The starting design was an antibody Fv aimed at putative replication factor A protein 3 from Hamiltosporidium magnivora.

Target sequence: MFINKDSLKNHINETVQIIGKVSRIEPPLIFLNTPEGDIKVTFVNLHKYTKSYICVTGKVQQDLTIQEIHVDHMGDNFDVEVYERIDK

Starting design: VH: EVQLVESGGGLVKPGGSLRLSCAASGFTFTDAFMNWVRQAPGKGLEWVGRISILPGSNPTDYAAPVKGRFTISRDDSKNTLYLQMNSLKSEDTAVYYCTTSYVTADDFEIRSYWGQGTLVTVSS VL: QSVLTQPPSVSGAPGQRVTISCTGSSSNIGGGEEVYWYQQLPGTAPKLIIYGNDDRPSGVPDRFSASKSGPSASLAITGLQAEDEADYYCQSYDGYSKYYHVFGTGTKVTVL

Modelled complex:
Amino acid sequence: MFINKDSLKNHINETVQIIGKVSRIEPPLIFLNTPEGDIKVTFVNLHKYTKSYICVTGKVQQDLTIQEIHVDHMGDNFDVEVYERIDK
Amino acid sequence: EVQLVESGGGLVKPGGSLRLSCAASGFTFTDAFMNWVRQAPGKGLEWVGRISILPGSNPTDYAAPVKGRFTISRDDSKNTLYLQMNSLKSEDTAVYYCTTSYVTADDFEIRSYWGQGTLVTVSS
Amino acid sequence: QSVLTQPPSVSGAPGQRVTISCTGSSSNIGGGEEVYWYQQLPGTAPKLIIYGNDDRPSGVPDRFSASKSGPSASLAITGLQAEDEADYYCQSYDGYSKYYHVFGTGTKVTVL
């Protein structure tokens, strides 16, 4: 289920999907930039963060960080403007 | 300069125990995933296990052949990774490598460095 | 434990292109897990040459390149040089046990 930053508090302990770009890394955290601001993700494995939007699948924690389950790279053809218009 | 120096390898009988150490320098140890990887003589690389960077717990994970017999730990105050090997078998004979993986803050590049390895021989 | 399959050896003359395949399954590469490549020169420890499917760490020559498609990955070496003679390993993660590393069987590159 794709959500935005503002909805995180409604999905505590749920598995969600969020798309964004990595803006900053402070291990074990990445900061995933979204239109509503940065979301903190605790990463499990190292991933390529430098070229494209990523989709993080993860479990929302009580502190509103996301515990990573999976990361997908969205590729060069990902239309972020269409994605951001989808009601979340 | 990144350096990883393994020590503690040697000859040990089946059923015995051995403790390997890996002294690390040249990077922020607490930012790095640390792994043990082994290579039997004339064979390929085999992952042994890892220790995570999650503060307070540092979860560990192990390959099936060593689970329950090997224990990975780290001492962040000494920048040192350990591998405790118990109930050793002949099939554990290998060069044991300490490896690190981390991501740079500046350009998000993944870096990986390996030590030169330490030989463990399990033989009667 | 899963393993990634590589050809045991490939060879080429200086200046030629060689490729090394790395075949996994839906539980690793085919499930979207990233691929790493290592070079192991004779008598030395492995060195990372590719991460994130196709990126080179600083200091790795651009004649090394890689790609991934479905359950398979490929490393290419162009402008083959004598110093490229080494063993090459792919590595990925197990998608079932996210923390487990899966190595390839290894490929010896011979420069003729």

Residues are numbered sequentially along each chain, with H: marking the heavy chain, L: the light chain and no prefix the target. All structures and outcomes here came from prediction, and none was measured in a lab.

The Fv sat across the target's loop from Phe43 to Lys51 and the neighboring stretch from Val22 to Pro28. The heavy chain supplied mostly hydrophobic contacts, with CDR-H2 against Pro27 and Pro28, and CDR-H3 against Ile25, Leu46 and Tyr49. The light chain was more polar, hydrogen bonding around His47 and forming salt bridges with Lys48 and Lys51. Each candidate was built on the best design so far, the incumbent, and compared with it.

## Candidate 1

H:F108G gave a far looser predicted binder than the incumbent. In CDR-H3, H:Phe108 had rested against Val22, Ile25, Tyr49 and Thr50. With glycine the model could not place the antibody reliably, suggesting that the ring anchored it across both target segments.

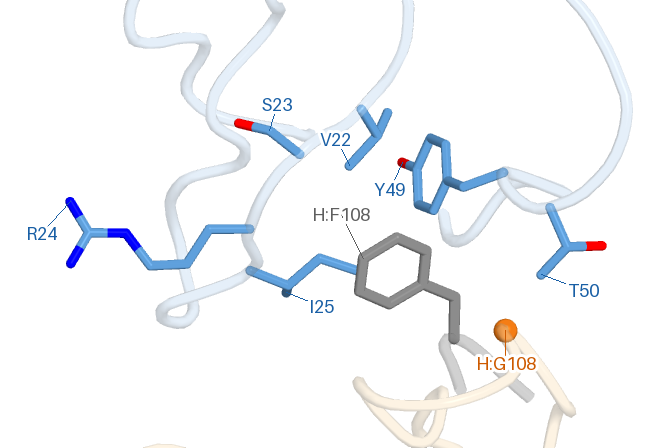
H:F108G overlaid on the earlier pose near Val22, Ile25 and Tyr49, with the old side chain gray, the new residue orange and the target blue. The close-ups each come from a single predicted structure, whose polar contacts are dashed; the description keeps to bonds found in a majority of the models.

## Candidate 2

With H:T104S + H:D107T + L:D55N, the predicted outcome was a steep decline. The heavy-chain residues had only grazed Ile25 and Thr50, while L:Asp55 had paired with Lys48 and Lys51. Neutral asparagine cannot form those salt bridges, but without a dependable pose the cause remained open.

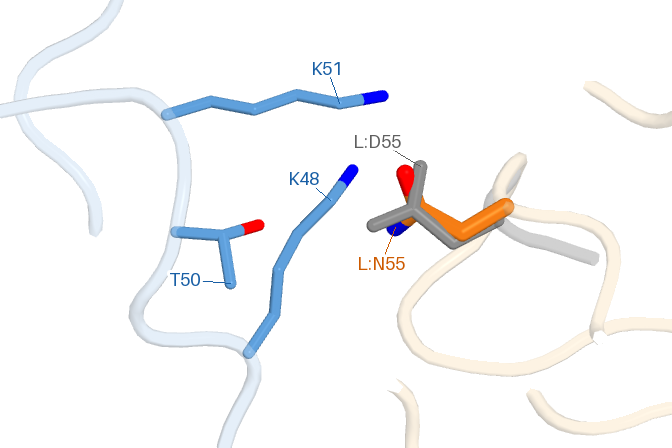
L:D55N overlaid on the earlier pose beside Lys48 and Lys51.

## Candidate 3

For H:S101R + L:E34F + L:Y36W, the model expected binding to fall sharply. L:Glu34 had hydrogen bonded to His47, His73 and the Lys48 backbone, and L:Tyr36 to the Leu46 backbone. Phenylalanine cannot replace those bonds, and tryptophan and arginine may have crowded Leu46. No clear pose emerged.

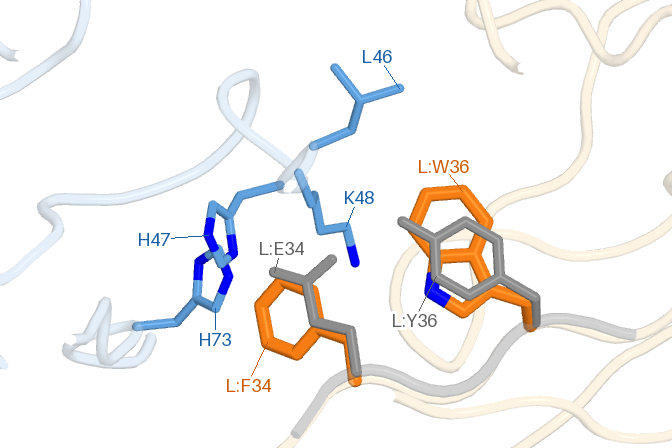
L:E34F + L:Y36W overlaid on the earlier pose near Leu46, His47, Lys48 and His73.

## Candidate 4

After H:F108I + L:D54S, predicted binding moved far downward, and the placement became uncertain. Isoleucine is hydrophobic but lacks the broad ring that had reached Val22 and Tyr49. Serine removed the charge that paired with Lys48, so either change could have contributed.

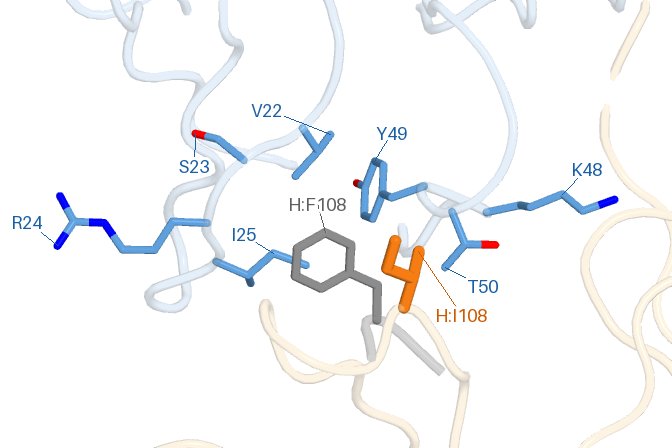
H:F108I overlaid on the earlier pose near Val22, Ile25 and Tyr49.

## Candidate 5

By the model's reckoning, H:I53Y + L:E34H was a much weaker binder, with no trustworthy pose. H:Ile53 had nestled against Pro27, Pro28 and Phe43, where tyrosine may have been too large. Histidine, meanwhile, replaced a carboxylate well suited to accepting hydrogen bonds from His47 and His73.

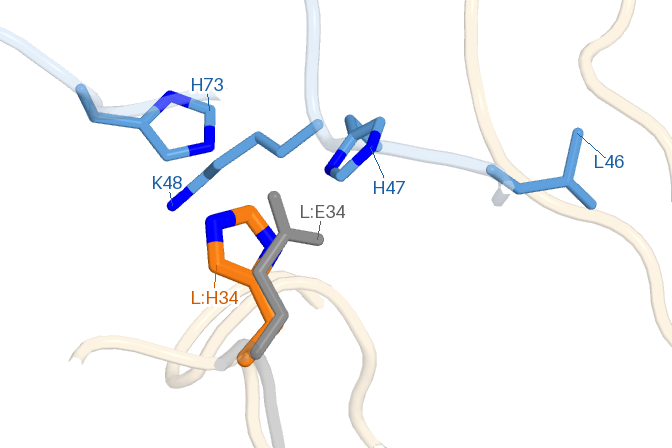
L:E34H overlaid on the earlier pose beside His47 and His73.

## Candidate 6

The binder bearing H:I53A + H:D107Y + L:Y36D was predicted to engage far less tightly. Alanine offered little to the proline patch, aspartate lacked L:Tyr36's reach toward the Leu46 backbone, and tyrosine added bulk near Thr50. These were only possible causes, since the model settled on no arrangement.

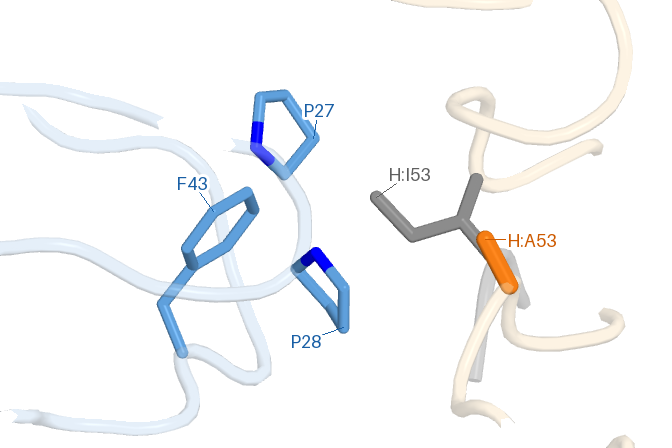
H:I53A beside Pro27, Pro28 and Phe43.

## Candidate 7

H:S101A + H:V103I gave about as tight a predicted binder as the incumbent. Alanine brushed Leu46 much as serine had. Isoleucine kept valine's contacts with Ile25 and Leu46 and also reached Tyr49. The extra carbon fitted, but the pair brought no clear gain and was not kept.

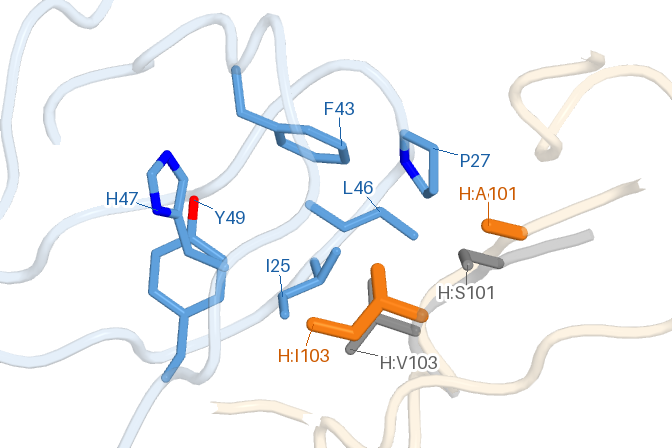
H:S101A + H:V103I near Ile25, Leu46 and Tyr49.

## Candidate 8

The predicted outcome of H:T104G + H:F108H was a decline. Glycine gave up a faint touch on Ile25. Histidine still met Ile25 and hydrogen bonded to the Tyr49 backbone, but lost the packing against Val22, Tyr49 and Thr50. A smaller, polar ring seemed a poor substitute on this surface.

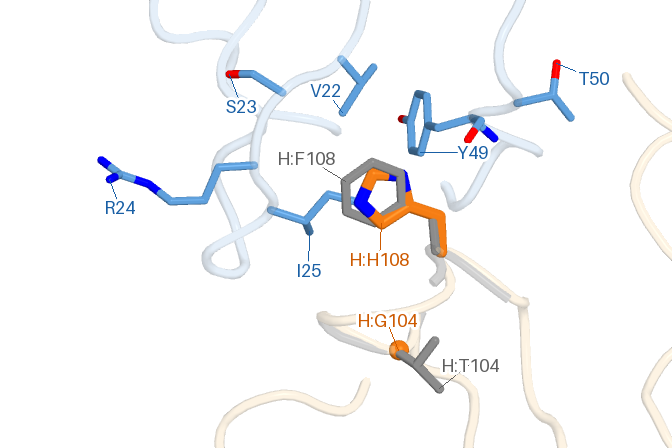
H:T104G + H:F108H near Val22, Ile25, Tyr49 and Thr50.

## Candidate 9

For H:S101E, the model expected binding to rise. Serine had only skimmed Leu46, whereas glutamate lay against it, perhaps through the carbons of its longer side chain. The gain came even though L:Tyr36 lost its hydrogen bond to the Leu46 backbone. This candidate became the incumbent.

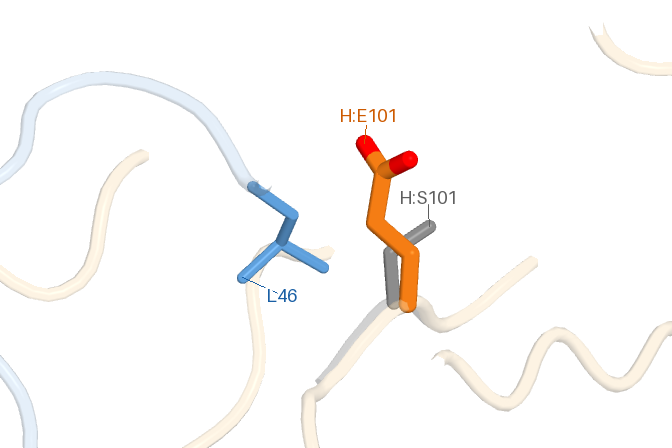
H:S101E beside Leu46.

## Candidate 10

After H:I110Y + L:E33L + L:D54S, predicted binding dropped steeply and no reliable pose remained. H:Ile110 had fitted against Leu46 and His47, possibly too snugly to allow tyrosine. L:Glu33 had been only marginally in touch with His70, while the serine again removed a salt bridge to Lys48.

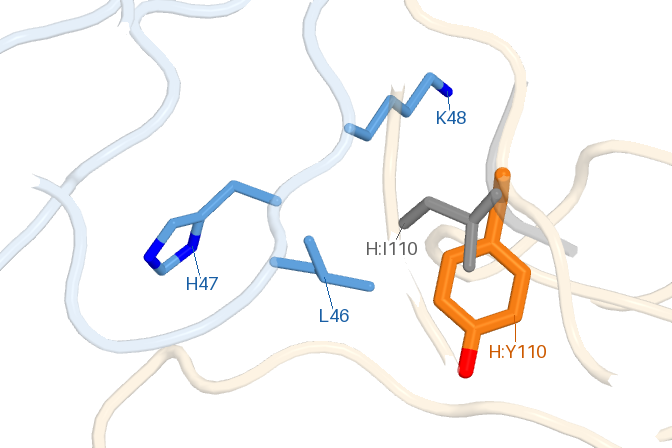
H:I110Y overlaid on the earlier pose beside Leu46 and His47.

## Candidate 11

By the model's reckoning, H:I53L + L:D55Q was a stronger binder, and it became the incumbent. Leucine kept the contacts with Pro27, Pro28 and Phe43. Glutamine still leaned on Lys48 but gave up the salt bridges to Lys48 and Lys51, so those were evidently dispensable here.

Elsewhere, H:Phe33 gained contact with Asn45 and L:Lys98 with Val44, while H:Glu101 slipped off Leu46. A subtle reseating may explain the gain, which could not be assigned to either change.

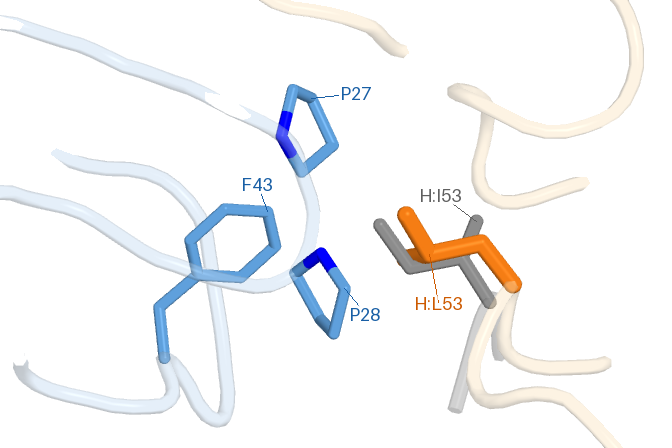
H:I53L beside Pro27, Pro28 and Phe43.

## Candidate 12

The binder bearing H:G56I + H:A105E + L:Y93K was predicted to engage more tightly, and it took over as incumbent. H:Ile56, like the glycine, made no lasting target contact. H:Glu105 reached Pro27, where alanine had only brushed Ile25, and L:Lys93 kept tyrosine's contact with Asn45.

H:Phe33 and H:Arg50 also regained their hold on Val44, and H:Glu101 returned to Leu46. The benefit may have been spread across the interface.

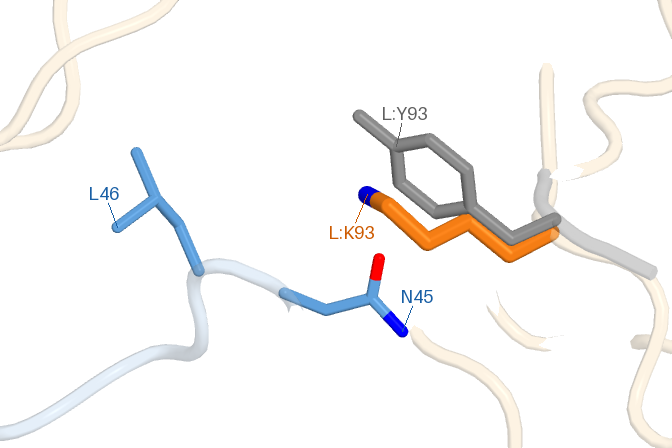
L:Y93K beside Asn45 and Leu46.

## Candidate 13

H:L53P + H:F108Y + L:Q55E gave a far looser predicted binder. Proline lost hold of Pro27, Pro28 and Phe43, and H:Phe33 left Asn45. Tyrosine retained much of the ring's packing, which by now had extended to Ser23 and Arg24, but traded those additions for a hydrogen bond to the Ser23 backbone. Glutamate restored the salt bridges to Lys48 and Lys51, without rescuing the combination.

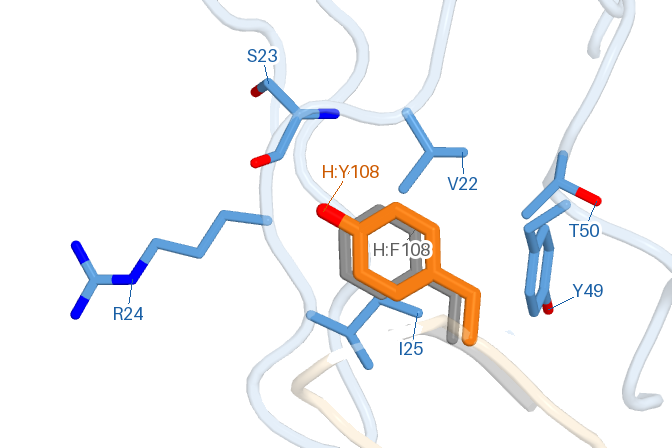
H:F108Y near Val22, Ser23, Ile25 and Tyr49.

## Candidate 14

With H:F108Y + L:E33N + L:Y99G, the predicted outcome was a decline. Tyrosine hydrogen bonded to the backbone of Ser23 and Arg24 but lost Thr50. Asparagine drifted from His70, and glycine surrendered the contact with Val44. L:Gly52 gained a backbone hydrogen bond to Lys48 as L:Lys98 lost one to Asn45. The new polar contacts apparently did not cover the losses.

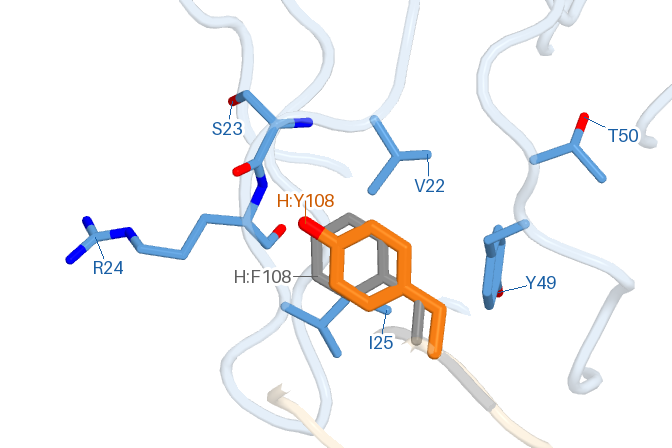
H:F108Y near Ser23, Arg24 and Thr50.

## Candidate 15

For H:D31Y + H:L54W + H:Y102W, the model expected binding to fall. H:Tyr31 kept the Pro27 contact, and H:Trp102 stayed at the fringe of Leu46. H:Trp54 lost leucine's contact with Pro28, and H:Phe33 lost Asn45. Larger rings had bought no new contacts.

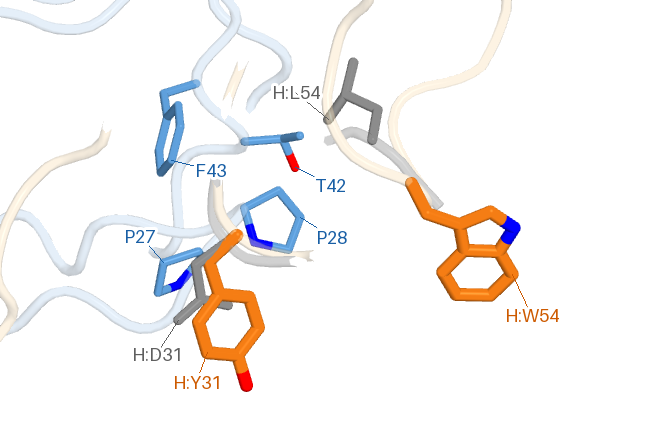
H:D31Y + H:L54W near Pro27 and Pro28.

## Candidate 16

After H:E105M + H:F108N + L:G52I, predicted binding moved sharply downward, leaving no credible pose. Asparagine put a small polar group where the ring had spanned Ile25 and Tyr49, a plausible cause. Methionine also replaced the glutamate on Pro27, and isoleucine added bulk close to Lys48.

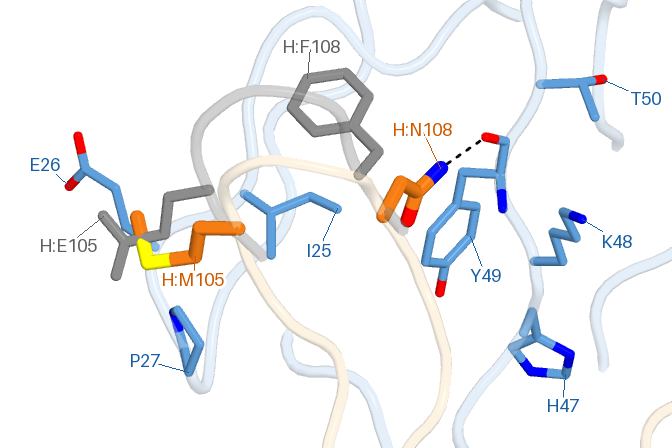
H:E105M + H:F108N overlaid on the earlier pose near Ile25, Pro27 and Tyr49.

## Candidate 17

By the model's reckoning, L:Y99N bound about as well as the incumbent, which stayed in place. Tyrosine had rested on Val44, while asparagine only grazed Val44 and Asn45. This CDR-L3 ring therefore seemed to contribute little.

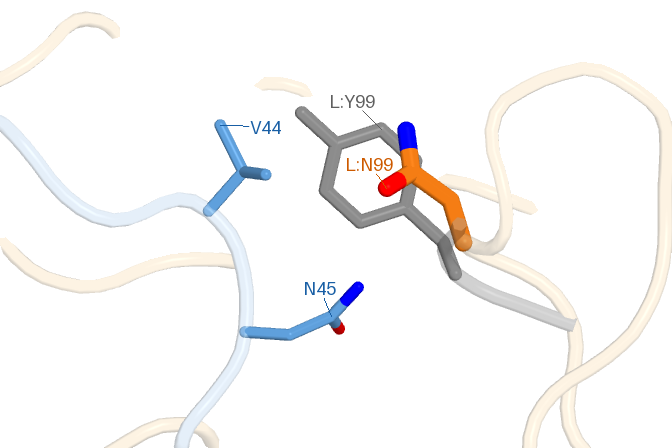
L:Y99N beside Val44 and Asn45.

## Candidate 18

The binder bearing H:D107N + H:F108S was predicted to engage far less tightly. Asparagine moved from the edge of Thr50 onto Ile25, but serine held none of the ring's contacts. H:Val103 also left Leu46 and H:Glu105 left Pro27, suggesting that the ring had helped seat its whole loop.

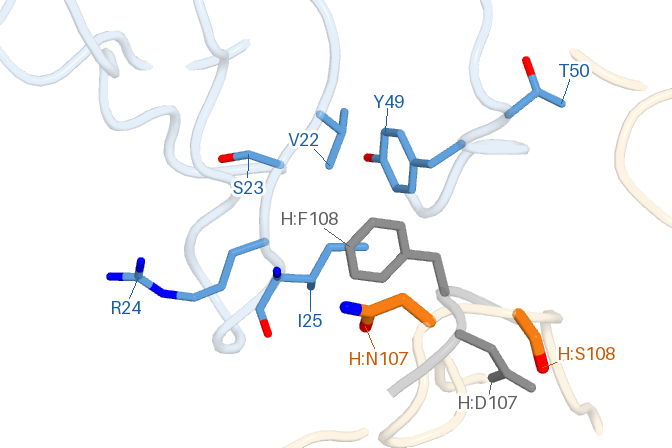
H:D107N + H:F108S near Val22, Ile25, Tyr49 and Thr50.

## What the target wanted

Candidate 12 was the best design, with a confidently modelled interface and far better predicted binding than the start. It carried H:I53L + H:G56I + H:S101E + H:A105E + L:D55Q + L:Y93K.

Final design: VH: EVQLVESGGGLVKPGGSLRLSCAASGFTFTDAFMNWVRQAPGKGLEWVGRISLLPISNPTDYAAPVKGRFTISRDDSKNTLYLQMNSLKSEDTAVYYCTTEYVTEDDFEIRSYWGQGTLVTVSS VL: QSVLTQPPSVSGAPGQRVTISCTGSSSNIGGGEEVYWYQQLPGTAPKLIIYGNDQRPSGVPDRFSASKSGPSASLAITGLQAEDEADYYCQSKDGYSKYYHVFGTGTKVTVL

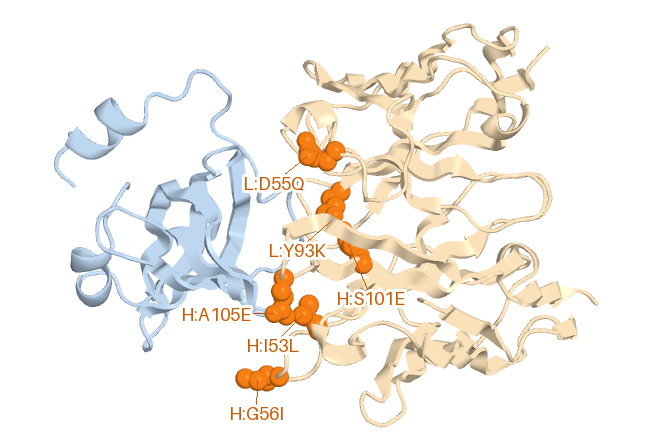
The final complex, with the target pale blue, the binder pale orange and the changed side chains as orange spheres.

Above all, the predictions favored H:Phe108 spanning Val22 to Ile25, Tyr49 and Thr50. Every candidate that replaced it fared worse, though only glycine was tested alone. They also favored medium aliphatic side chains: H:Leu53 and H:Leu54 at the prolines, and H:Val103 and H:Ile110 around Leu46. H:Glu101 beside Leu46 was the only improvement isolated to one change.

The favored designs kept H:Phe33 and H:Arg50 at Val44 and Asn45, L:Glu34 at the histidines, and L:Asp54 at Lys48. The evidence for those acids came only from combined changes, while L:Asp55's charge and L:Tyr99's ring appeared optional. The predictions argued against shrinking the H:Phe108 ring, forcing bulky aromatics into aliphatic positions, or giving up hydrophobic fit for extra hydrogen bonds and salt bridges.